Target, a DUF2513 domain-containing protein from Ligilactobacillus: MKLNWDCFYNVLQTIEQHSTTTSNLPFSIFGDLQKEYGKDQVEYCLHQAYEADLLIGDDPFDAQGNFISTSDLSLKGHQFLADQDHNKE
Starting binder, an antibody Fv with heavy chain HC and light chain LC: VH: EVQLVESGGGLVQPGGSLRLSCAASGFDFIFSSIHWVRQAPGKGLEWVARINLFVDATRYADSVKGRFTISADTSKNTAYLQMNSLRAEDTAVYYCARRELFGDDPIYNLDYWGQGTLVTVSS VL: DIQMTQSPSSLSASVGDRVTITCRASQDVRSYRYDTLAWYQQKPGKAPKLLIYWKDTLASGVPSRFSGSGSGTDFTLTISSLQPEDFATYYCQQKRNHLYTFGQGTKVEIK

Modelled complex:
């Protein structure tokens, strides 16, 4: 599957916007992104964010591959998002 | 085109220190993790440490935690393994290897390896 | 931690033989949609080479006589027709939870 960088960026922004200090954000926070990019692309972006250490918690997916929850951005995840807001495109 | 070249191996006494280098080329260094994997003579592969170069995050095997430090200099496309308090059990060929962090269907396994550098810890 | 156990530890086979090597994980190694199981080949005096990732996907340039299979905790590497250049040690490896664990290796000798 091809990584959609706009989706990836928007997934991280959505996590940041809904973050409190509590882990276990539900998939429903991505409702608008699912409509725009599809569930598969949103889950793919979440998986890549986890693999890149941009999330602070456990794997968003269980051993059967089902989404459980997402955690907040790591400090490095916040830094990544801040750097992209300076528009290095 | 992807190349990883280890250096800095040699003979060192127990309790000594050594710093290994892994010079990388042919790929986007900051979108990668660099891993160290060692192999004792006649033995299997043992993962040692990795650094995620995108977010500067590190992880270590329990056998080396507190003694080894992985780091990188992104301006030189080079990763390092600082090995302190060396023991005879640390005698091995040390490989550096690469993992992708992002992309279209990234390979999250070690797809490119260096040639290895020998570390011998002996009196 | 997830432990990886290979079987057999060594084998001897003839050119043209079908060879199978098994790998058992102490826990399920799936993450997202992938079994995080990989296979590496290491020839004497050389660095390891990635053969298979995601359980059954051939790495670039790997001959089609190599295949992977399995699920959950039990995985198999198959060489359908052993060639002289396949003399090597083979390692399975998992990477779930950002920690890399190798099996102990299987040495394939051609005689």

Every structure and outcome here comes from a prediction model; no assay has measured any of it. Numbering is sequential along each chain shown, not an antibody scheme.

The site joins helical residues (Trp5, Phe8, Asp40 to Ala52, Lys76, Phe80) to nearby loops (Met1 to Leu3, Asp53 to Gly65). It has an apolar patch around Trp5, Phe8, Ala52, Leu54 and Phe80, and an acidic rim of Asp40, Glu43, Glu51, Asp53 and Asp59. In the starting model, HC Phe102 sits on the patch. HC Arg50 and Arg59 form salt bridges with target Asp53, and HC Arg99 and LC Lys95 with target Glu51. The starting binder is the first incumbent.

## Mutant 1: LC p.Arg33Tyr + LC p.His98Gly

In CDR-L1, LC Arg33 forms salt bridges with target Asp40 and Glu43. In CDR-L3, LC His98 packs on target Tyr50 and Glu51 and hydrogen-bonds to the Tyr50 backbone. The mutant is predicted to bind worse, so the incumbent stays. Tyr33 only grazes Asp40, and Gly98 has no steady contact. Lost charge pairing and lost side-chain contact probably both matter, but the pair doesn't separate them.

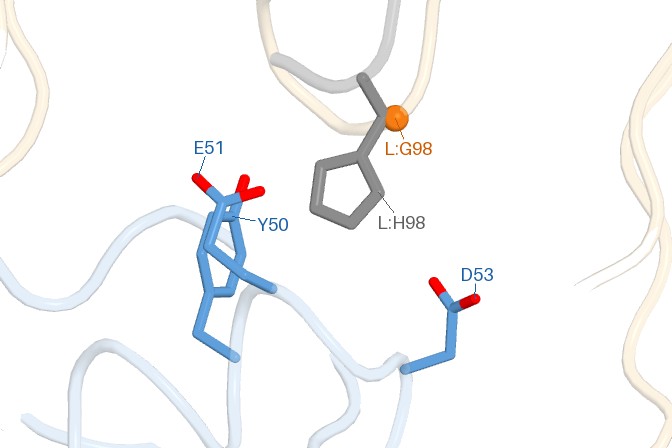
LC p.His98Gly near target Tyr50, Glu51 and Asp53, with the old side chain gray, the new one orange and target residues blue. The close-ups each come from a single predicted structure, whose polar contacts are dashed; some don't hold up in repeat predictions, and the text doesn't count them.

## Mutant 2: HC p.Phe102Tyr + HC p.Tyr108Ser

Both residues are in CDR-H3. HC Phe102 packs on target Trp5, Phe8, Ala52 and Leu54; HC Tyr108 packs on His47 and Glu51. The predicted effect on binding is a reduction, and the incumbent stays. Tyr102 now reaches only Leu3 and Trp5, while Ser108 makes no steady contact. A polar hydroxyl on the apolar patch and a much smaller residue at 108 are both plausible causes.

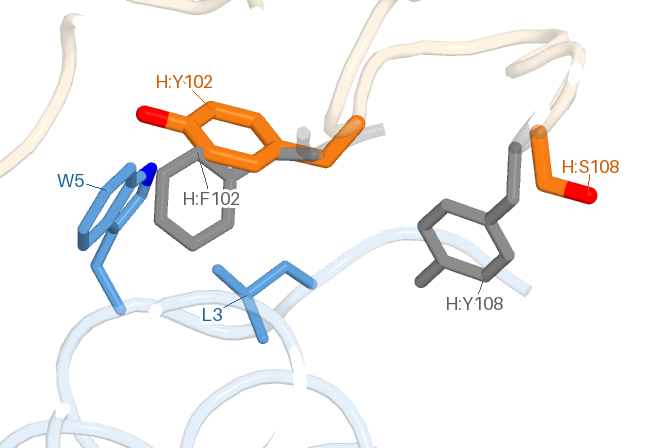
HC p.Phe102Tyr + p.Tyr108Ser, with target Leu3 and Trp5 drawn.

## Mutant 3: HC p.Pro106Thr

HC Pro106, also in CDR-H3, packs on target Gln48. With threonine there, predicted affinity rises, and this mutant becomes the incumbent. Thr106 packs on His47 and hydrogen-bonds to Gln48, and HC Tyr108 gains a hydrogen bond to His47. Several neighboring backbone contacts disappear, however, so the contacts alone don't settle the reason; losing proline's rigid ring may help.

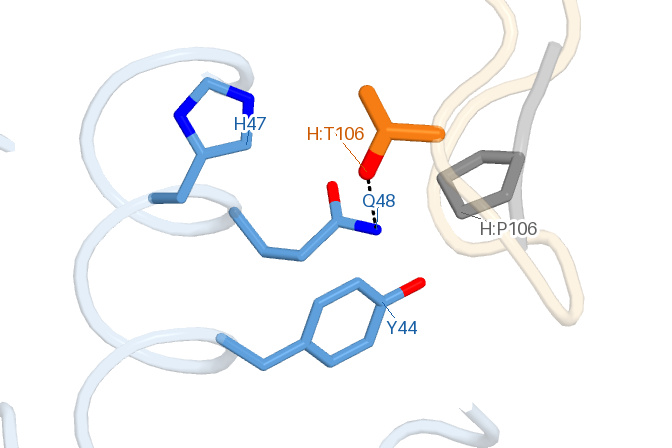
HC p.Pro106Thr beside target Tyr44, His47 and Gln48.

## Mutant 4: HC p.Phe31Leu + LC p.Tyr32Phe

HC Phe31, in CDR-H1, packs on target Trp5. LC Tyr32, in CDR-L1, packs on Glu43, Tyr44, His47 and Phe61. The mutant is predicted to bind about as well as the incumbent, which stays. Leu31 loses steady contact, while Phe32 keeps all four neighbors and gains a backbone-to-backbone hydrogen bond with Gly65. The ring at LC 32 probably matters more than its hydroxyl.

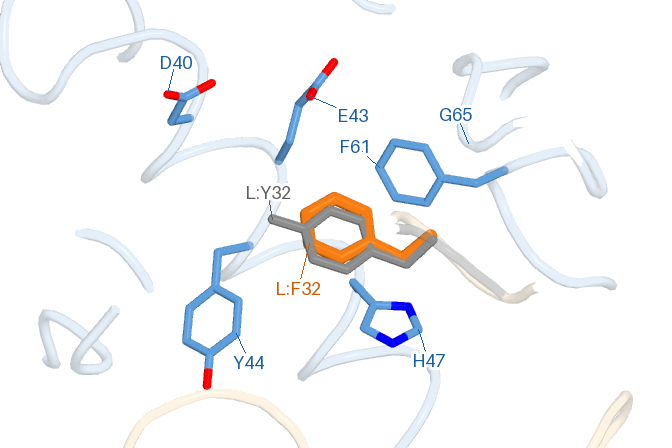
LC p.Tyr32Phe among target Asp40, Glu43, Tyr44, His47, Phe61 and Gly65.

## Mutant 5: HC p.Val55Arg + LC p.Arg96Leu

HC Val55, in CDR-H2, packs on target Leu54 and Lys76, and its backbone hydrogen-bonds to Lys76. LC Arg96, in CDR-L3, lies loosely against the loop from Asp59 to Ala63. The predicted effect is neutral; the incumbent stays. Arg55 keeps the backbone bond, packs on Lys76 and Phe80, and adds a salt bridge with Asp83. Leu96 touches nothing steadily. The new charge pair may be offset by placing arginine beside Lys76, which is also positive.

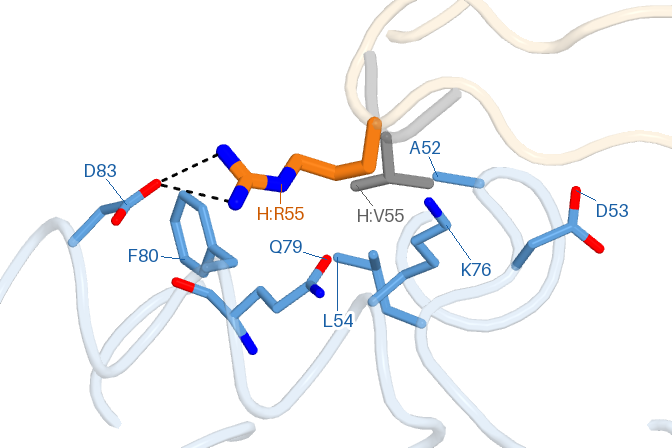
HC p.Val55Arg, with target residues including Leu54, Lys76, Phe80 and Asp83.

## Mutant 6: LC p.Ser31Thr

LC Ser31, in CDR-L1, hydrogen-bonds to target Asp59. Predicted affinity stays level with this edit, so the incumbent is unchanged. Thr31 makes the same bond, though LC His98 no longer packs on Glu51. Both side chains carry a hydroxyl, which likely explains the similar result.

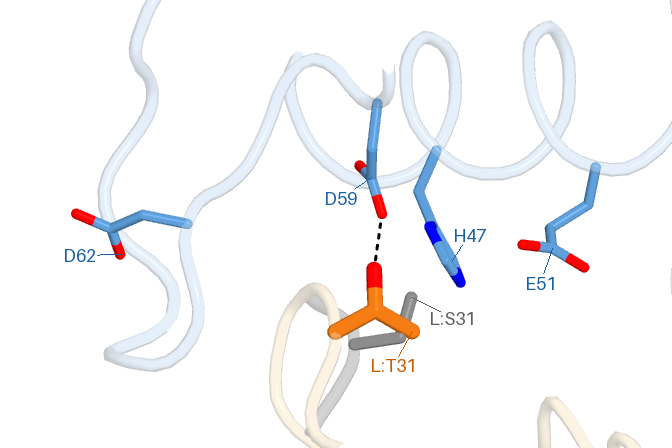
LC p.Ser31Thr near target His47, Glu51, Asp59 and Asp62.

## Mutant 7: HC p.Phe31Leu + HC p.Asn52Val

HC Phe31 packs on target Trp5. HC Asn52, in CDR-H2, packs on Ala52 and hydrogen-bonds to both the Ala52 backbone and Asp53. The mutant is predicted to bind better and becomes the incumbent. Leu31 still packs on Trp5; Val52 gives up both hydrogen bonds but keeps Ala52. HC Val55 now also reaches Phe80, and HC Leu101 packs on Glu51. An apolar side chain probably suits the surface at Ala52, although the pair leaves the credit shared.

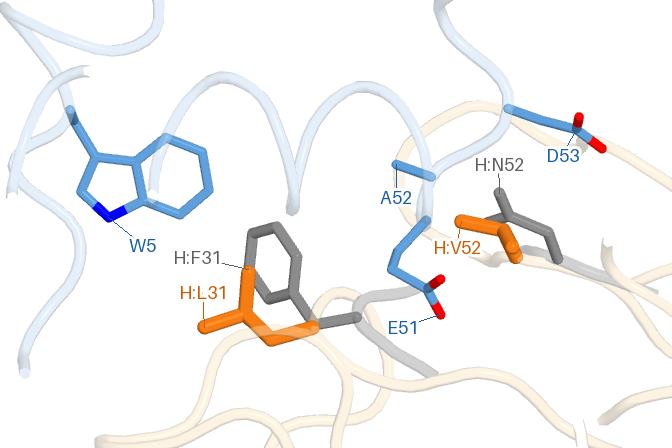
HC p.Phe31Leu + p.Asn52Val, with target Trp5, Glu51, Ala52 and Asp53.

## Mutant 8: LC p.Tyr32Leu

In the incumbent, LC Tyr32 packs on target Glu43, Tyr44, His47 and Phe61, with a backbone-to-backbone hydrogen bond to Gly65. This mutant is predicted to bind worse, and the incumbent stays. Leu32 still covers Tyr44, His47 and Phe61 but loses Glu43 and the Gly65 bond. Leucine is apolar but has no aromatic ring, a likely reason for the loss.

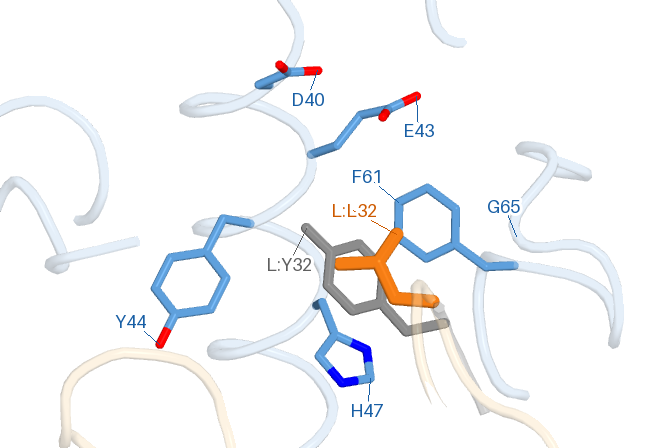
LC p.Tyr32Leu among target Glu43, Tyr44, His47, Phe61 and neighbors.

## Mutant 9: HC p.Asp56Tyr

HC Asp56, in CDR-H2, meets target Lys76 through a backbone hydrogen bond. The predicted effect on binding is neutral, and the incumbent stays. Tyr56 only brushes Lys76, and the backbone bond is gone. That contact therefore seems to contribute little here.

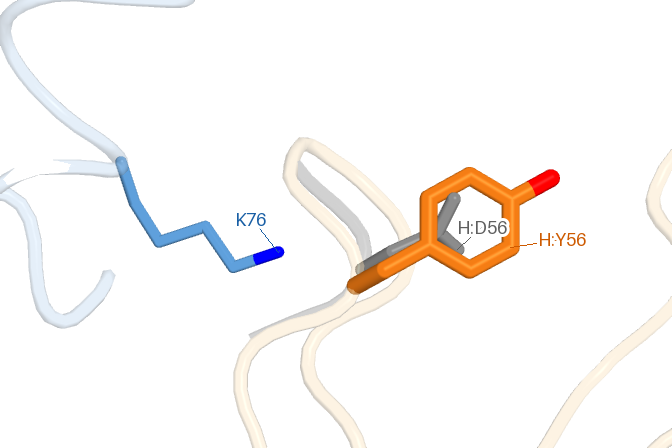
HC p.Asp56Tyr beside target Lys76.

## Mutant 10: HC p.Asp104Arg + LC p.His98Thr

HC Asp104, in CDR-H3, shares a backbone-to-backbone hydrogen bond with target Met1; LC His98 packs on Tyr50. Predicted affinity falls, and the incumbent stays. Arg104 keeps the Met1 bond, but Thr98 barely meets Tyr50 and Asp53. HC Leu101 also stops packing on Glu51 and Ala52. Threonine's smaller, non-aromatic side chain may cover Tyr50 poorly, but arginine's share is unknown.

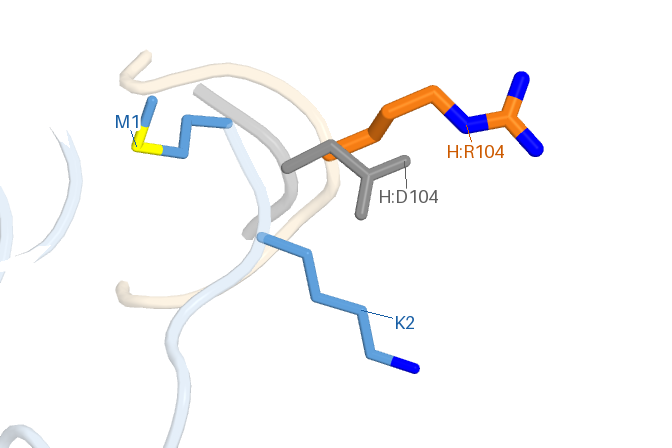
HC p.Asp104Arg near target Met1 and Lys2.

## Mutant 11: HC p.Phe54Ile + HC p.Thr106Ala

HC Phe54, in CDR-H2, packs on target Trp5 and Phe80; HC Thr106 packs on His47. The mutant is predicted to bind better and becomes the incumbent. Ile54 holds the same two aromatic residues, Ala106 makes only light contact, and the HC Asp105 backbone gains a hydrogen bond to Tyr44. Isoleucine may fit the apolar patch more compactly, but this pair can't assign the gain.

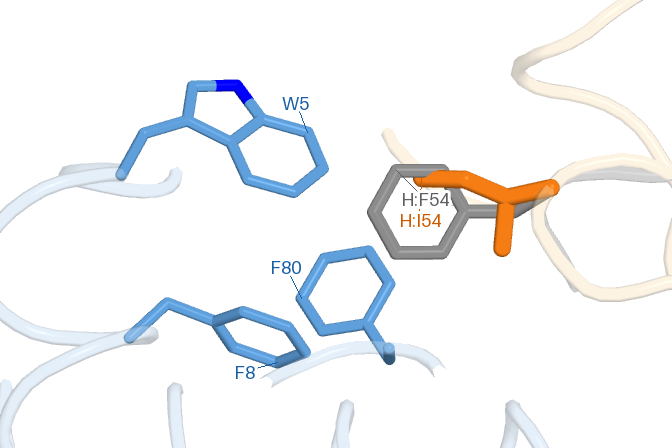
HC p.Phe54Ile against target Trp5, Phe8 and Phe80.

## Mutant 12: HC p.Ala106Thr + LC p.Tyr32Phe

HC Ala106 lightly touches target Tyr44, His47 and Gln48, while LC Tyr32 packs on Tyr44, His47 and Phe61. The predicted effect is again neutral, leaving the incumbent in place. Thr106 packs on Tyr44 and hydrogen-bonds to Gln48; Phe32 adds Glu43 and the Gly65 backbone bond. These extra contacts bring no predicted gain, perhaps because others are lost, including the HC Asp105 backbone bond to Tyr44.

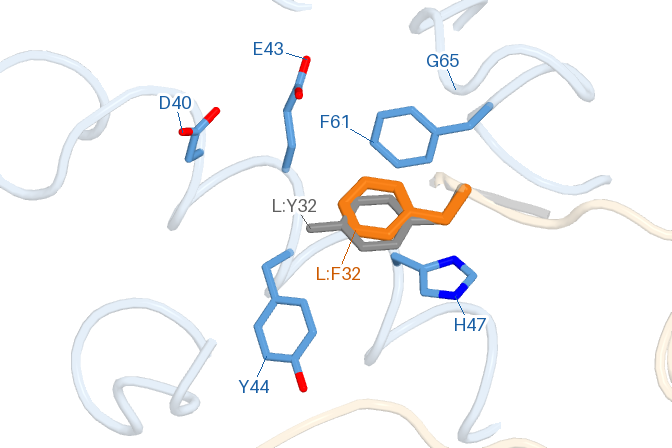
LC p.Tyr32Phe in the p.Ala106Thr pair, near target Glu43, Tyr44, His47, Phe61 and Gly65.

## Mutant 13: HC p.Ile54Phe + LC p.Tyr32Phe

HC Ile54 packs on target Trp5 and Phe80, and LC Tyr32 on Tyr44, His47 and Phe61. Predicted affinity falls; the incumbent stays. Phe54 packs on the same two residues, and Phe32 again gains Glu43 and Gly65. The contact list doesn't explain the loss. Since p.Tyr32Phe was neutral in two other pairs, the bulkier ring at HC 54 is the likelier cause.

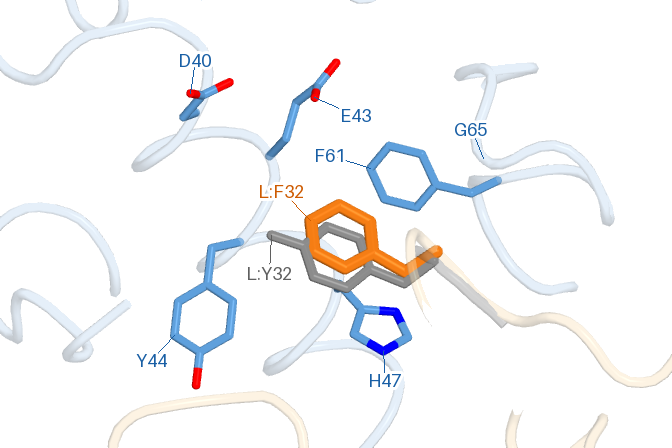
LC p.Tyr32Phe in the p.Ile54Phe pair, with target Tyr44, His47, Phe61 and neighbors.

## Mutant 14: HC p.Arg99Lys + LC p.His98Leu

HC Arg99, in CDR-H3, forms a salt bridge with target Glu51. LC His98 packs on Tyr50 and hydrogen-bonds to Asp53. The mutant is predicted to bind far worse, and the incumbent stays. Lys99 barely reaches Glu51; Leu98 packs on Tyr50 and Glu51 but can't replace the Asp53 bond. Losing polar partners on the acidic rim probably hurts, with the shares unresolved.

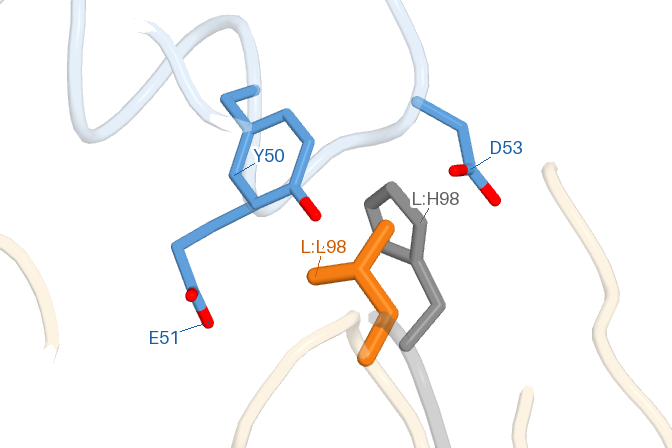
LC p.His98Leu near target Tyr50, Glu51 and Asp53.

## Mutant 15: HC p.Gly103Gln

HC Gly103, in CDR-H3, lies lightly against target Met1, Leu3 and Tyr44. The predicted effect is a reduction, so the incumbent stays. Gln103 gains a backbone hydrogen bond to Tyr44, but HC Leu101 loses its backbone bond to Gln48 and its packing on Ala52. A large side chain in place of glycine probably disturbs the loop.

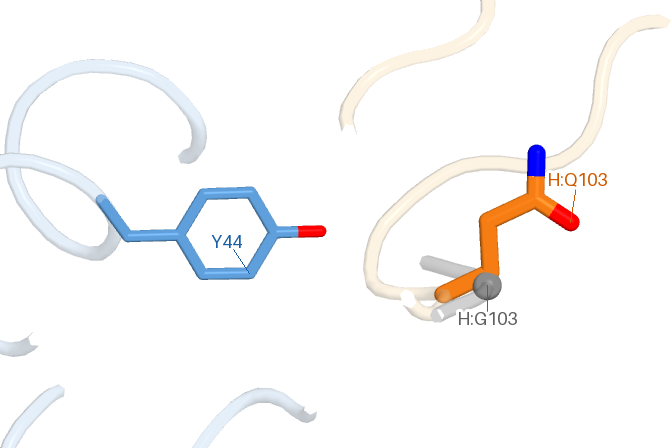
HC p.Gly103Gln beside target Tyr44.

## Mutant 16: LC p.Asp28Tyr + LC p.Tyr32Ile

Both residues are in CDR-L1. LC Asp28 barely meets target Ala63, and LC Tyr32 packs on Tyr44, His47 and Phe61. Predicted affinity falls, and the incumbent stays. Tyr28 packs on Ala63, but Ile32 loses Tyr44, and the LC Ser31 bond to Asp59 disappears. Loss of the aromatic ring at LC 32 is a plausible cause, though Tyr28 may contribute.

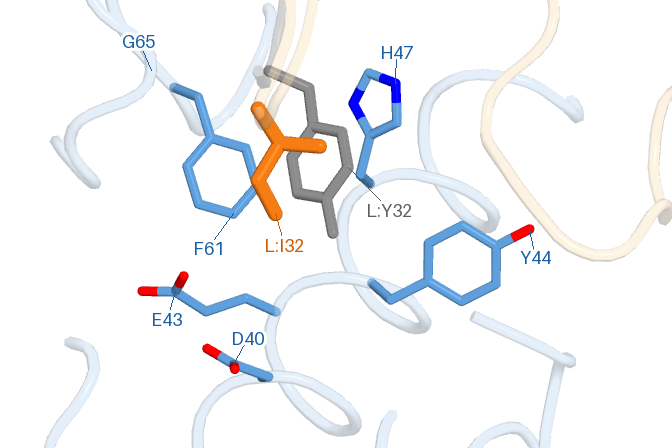
LC p.Tyr32Ile among target Glu43, Tyr44, His47, Phe61 and neighbors.

## Mutant 17: HC p.Ala106Thr

HC Ala106 touches target Tyr44, His47 and Gln48 only lightly. On its own, this edit is predicted to bind about as well as the incumbent, which stays. Thr106 hydrogen-bonds to Gln48, while HC Asp105 trades its backbone bond to Tyr44 for a side-chain bond to the Met1 backbone. The gained and lost polar contacts may roughly cancel.

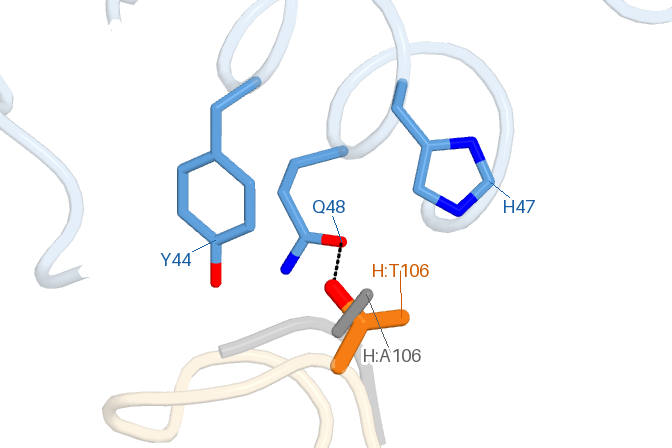
HC p.Ala106Thr near target Tyr44, His47 and Gln48.

## Mutant 18: HC p.Arg59Lys + LC p.Tyr32Arg

HC Arg59, in CDR-H2, forms a salt bridge with target Asp53, and LC Tyr32 packs on Tyr44, His47 and Phe61. The predicted effect is a large reduction, and the incumbent stays. The model gives no reliable placement for the mutant, so its new contacts can't be read. Replacing an aromatic ring with a charged chain at LC 32 is one likely problem; the share of Lys59 is unknown.

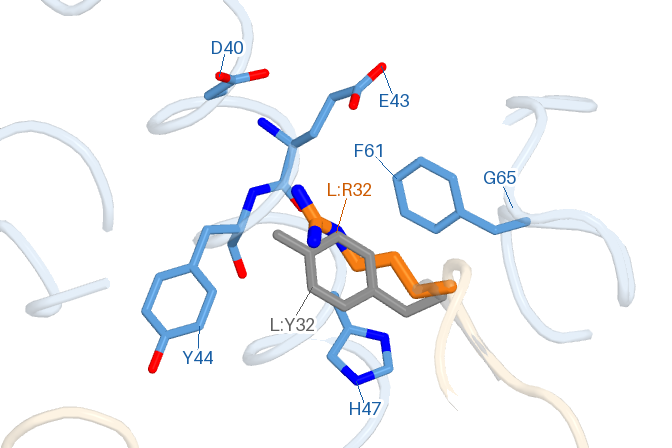
LC p.Tyr32Arg, with target Glu43, Tyr44, His47, Phe61 and neighbors.

## The final design

The best design is the p.Phe54Ile + p.Thr106Ala mutant. Relative to the start it carries HC p.Phe31Leu, p.Asn52Val, p.Phe54Ile and p.Pro106Ala. It is predicted to bind far better than the start, with a confidently modelled interface.

Final binder: VH: EVQLVESGGGLVQPGGSLRLSCAASGFDFILSSIHWVRQAPGKGLEWVARIVLIVDATRYADSVKGRFTISADTSKNTAYLQMNSLRAEDTAVYYCARRELFGDDAIYNLDYWGQGTLVTVSS VL: DIQMTQSPSSLSASVGDRVTITCRASQDVRSYRYDTLAWYQQKPGKAPKLLIYWKDTLASGVPSRFSGSGSGTDFTLTISSLQPEDFATYYCQQKRNHLYTFGQGTKVEIK

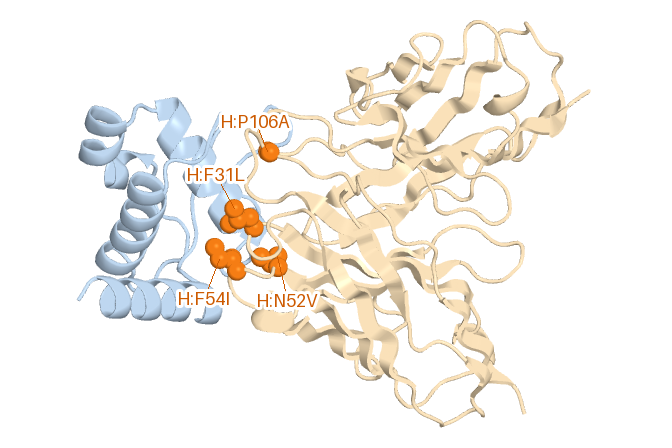
The whole final complex, target pale blue and binder pale orange, with side chains that differ from the start as orange spheres.

## What this target wants from a binder

The predictions favor compact apolar side chains from CDR-H2 on the patch: valine at HC 52 beside Ala52, and isoleucine at HC 54 against Trp5 and Phe80. Both gains came in pairs, so some doubt remains. Phenylalanine at HC 102 looks worth keeping, as does tyrosine at HC 108, though they were only changed together.

LC 32 wants an aromatic ring: phenylalanine is tolerated in place of tyrosine, while leucine, isoleucine and arginine all accompany losses. On the acidic rim, the predictions favor keeping arginine at HC 59 and 99 and LC 33, and histidine at LC 98, although each was tested only alongside another edit. HC 103 is best left as glycine.

HC 106 favors threonine or alanine over proline, with little between the two. LC 31 accepts serine or threonine, and HC 56 tolerates tyrosine. The main things to avoid are polar or charged replacements at aromatic contacts, and judging an edit by its added hydrogen bonds or salt bridges alone: several such gains brought no predicted improvement.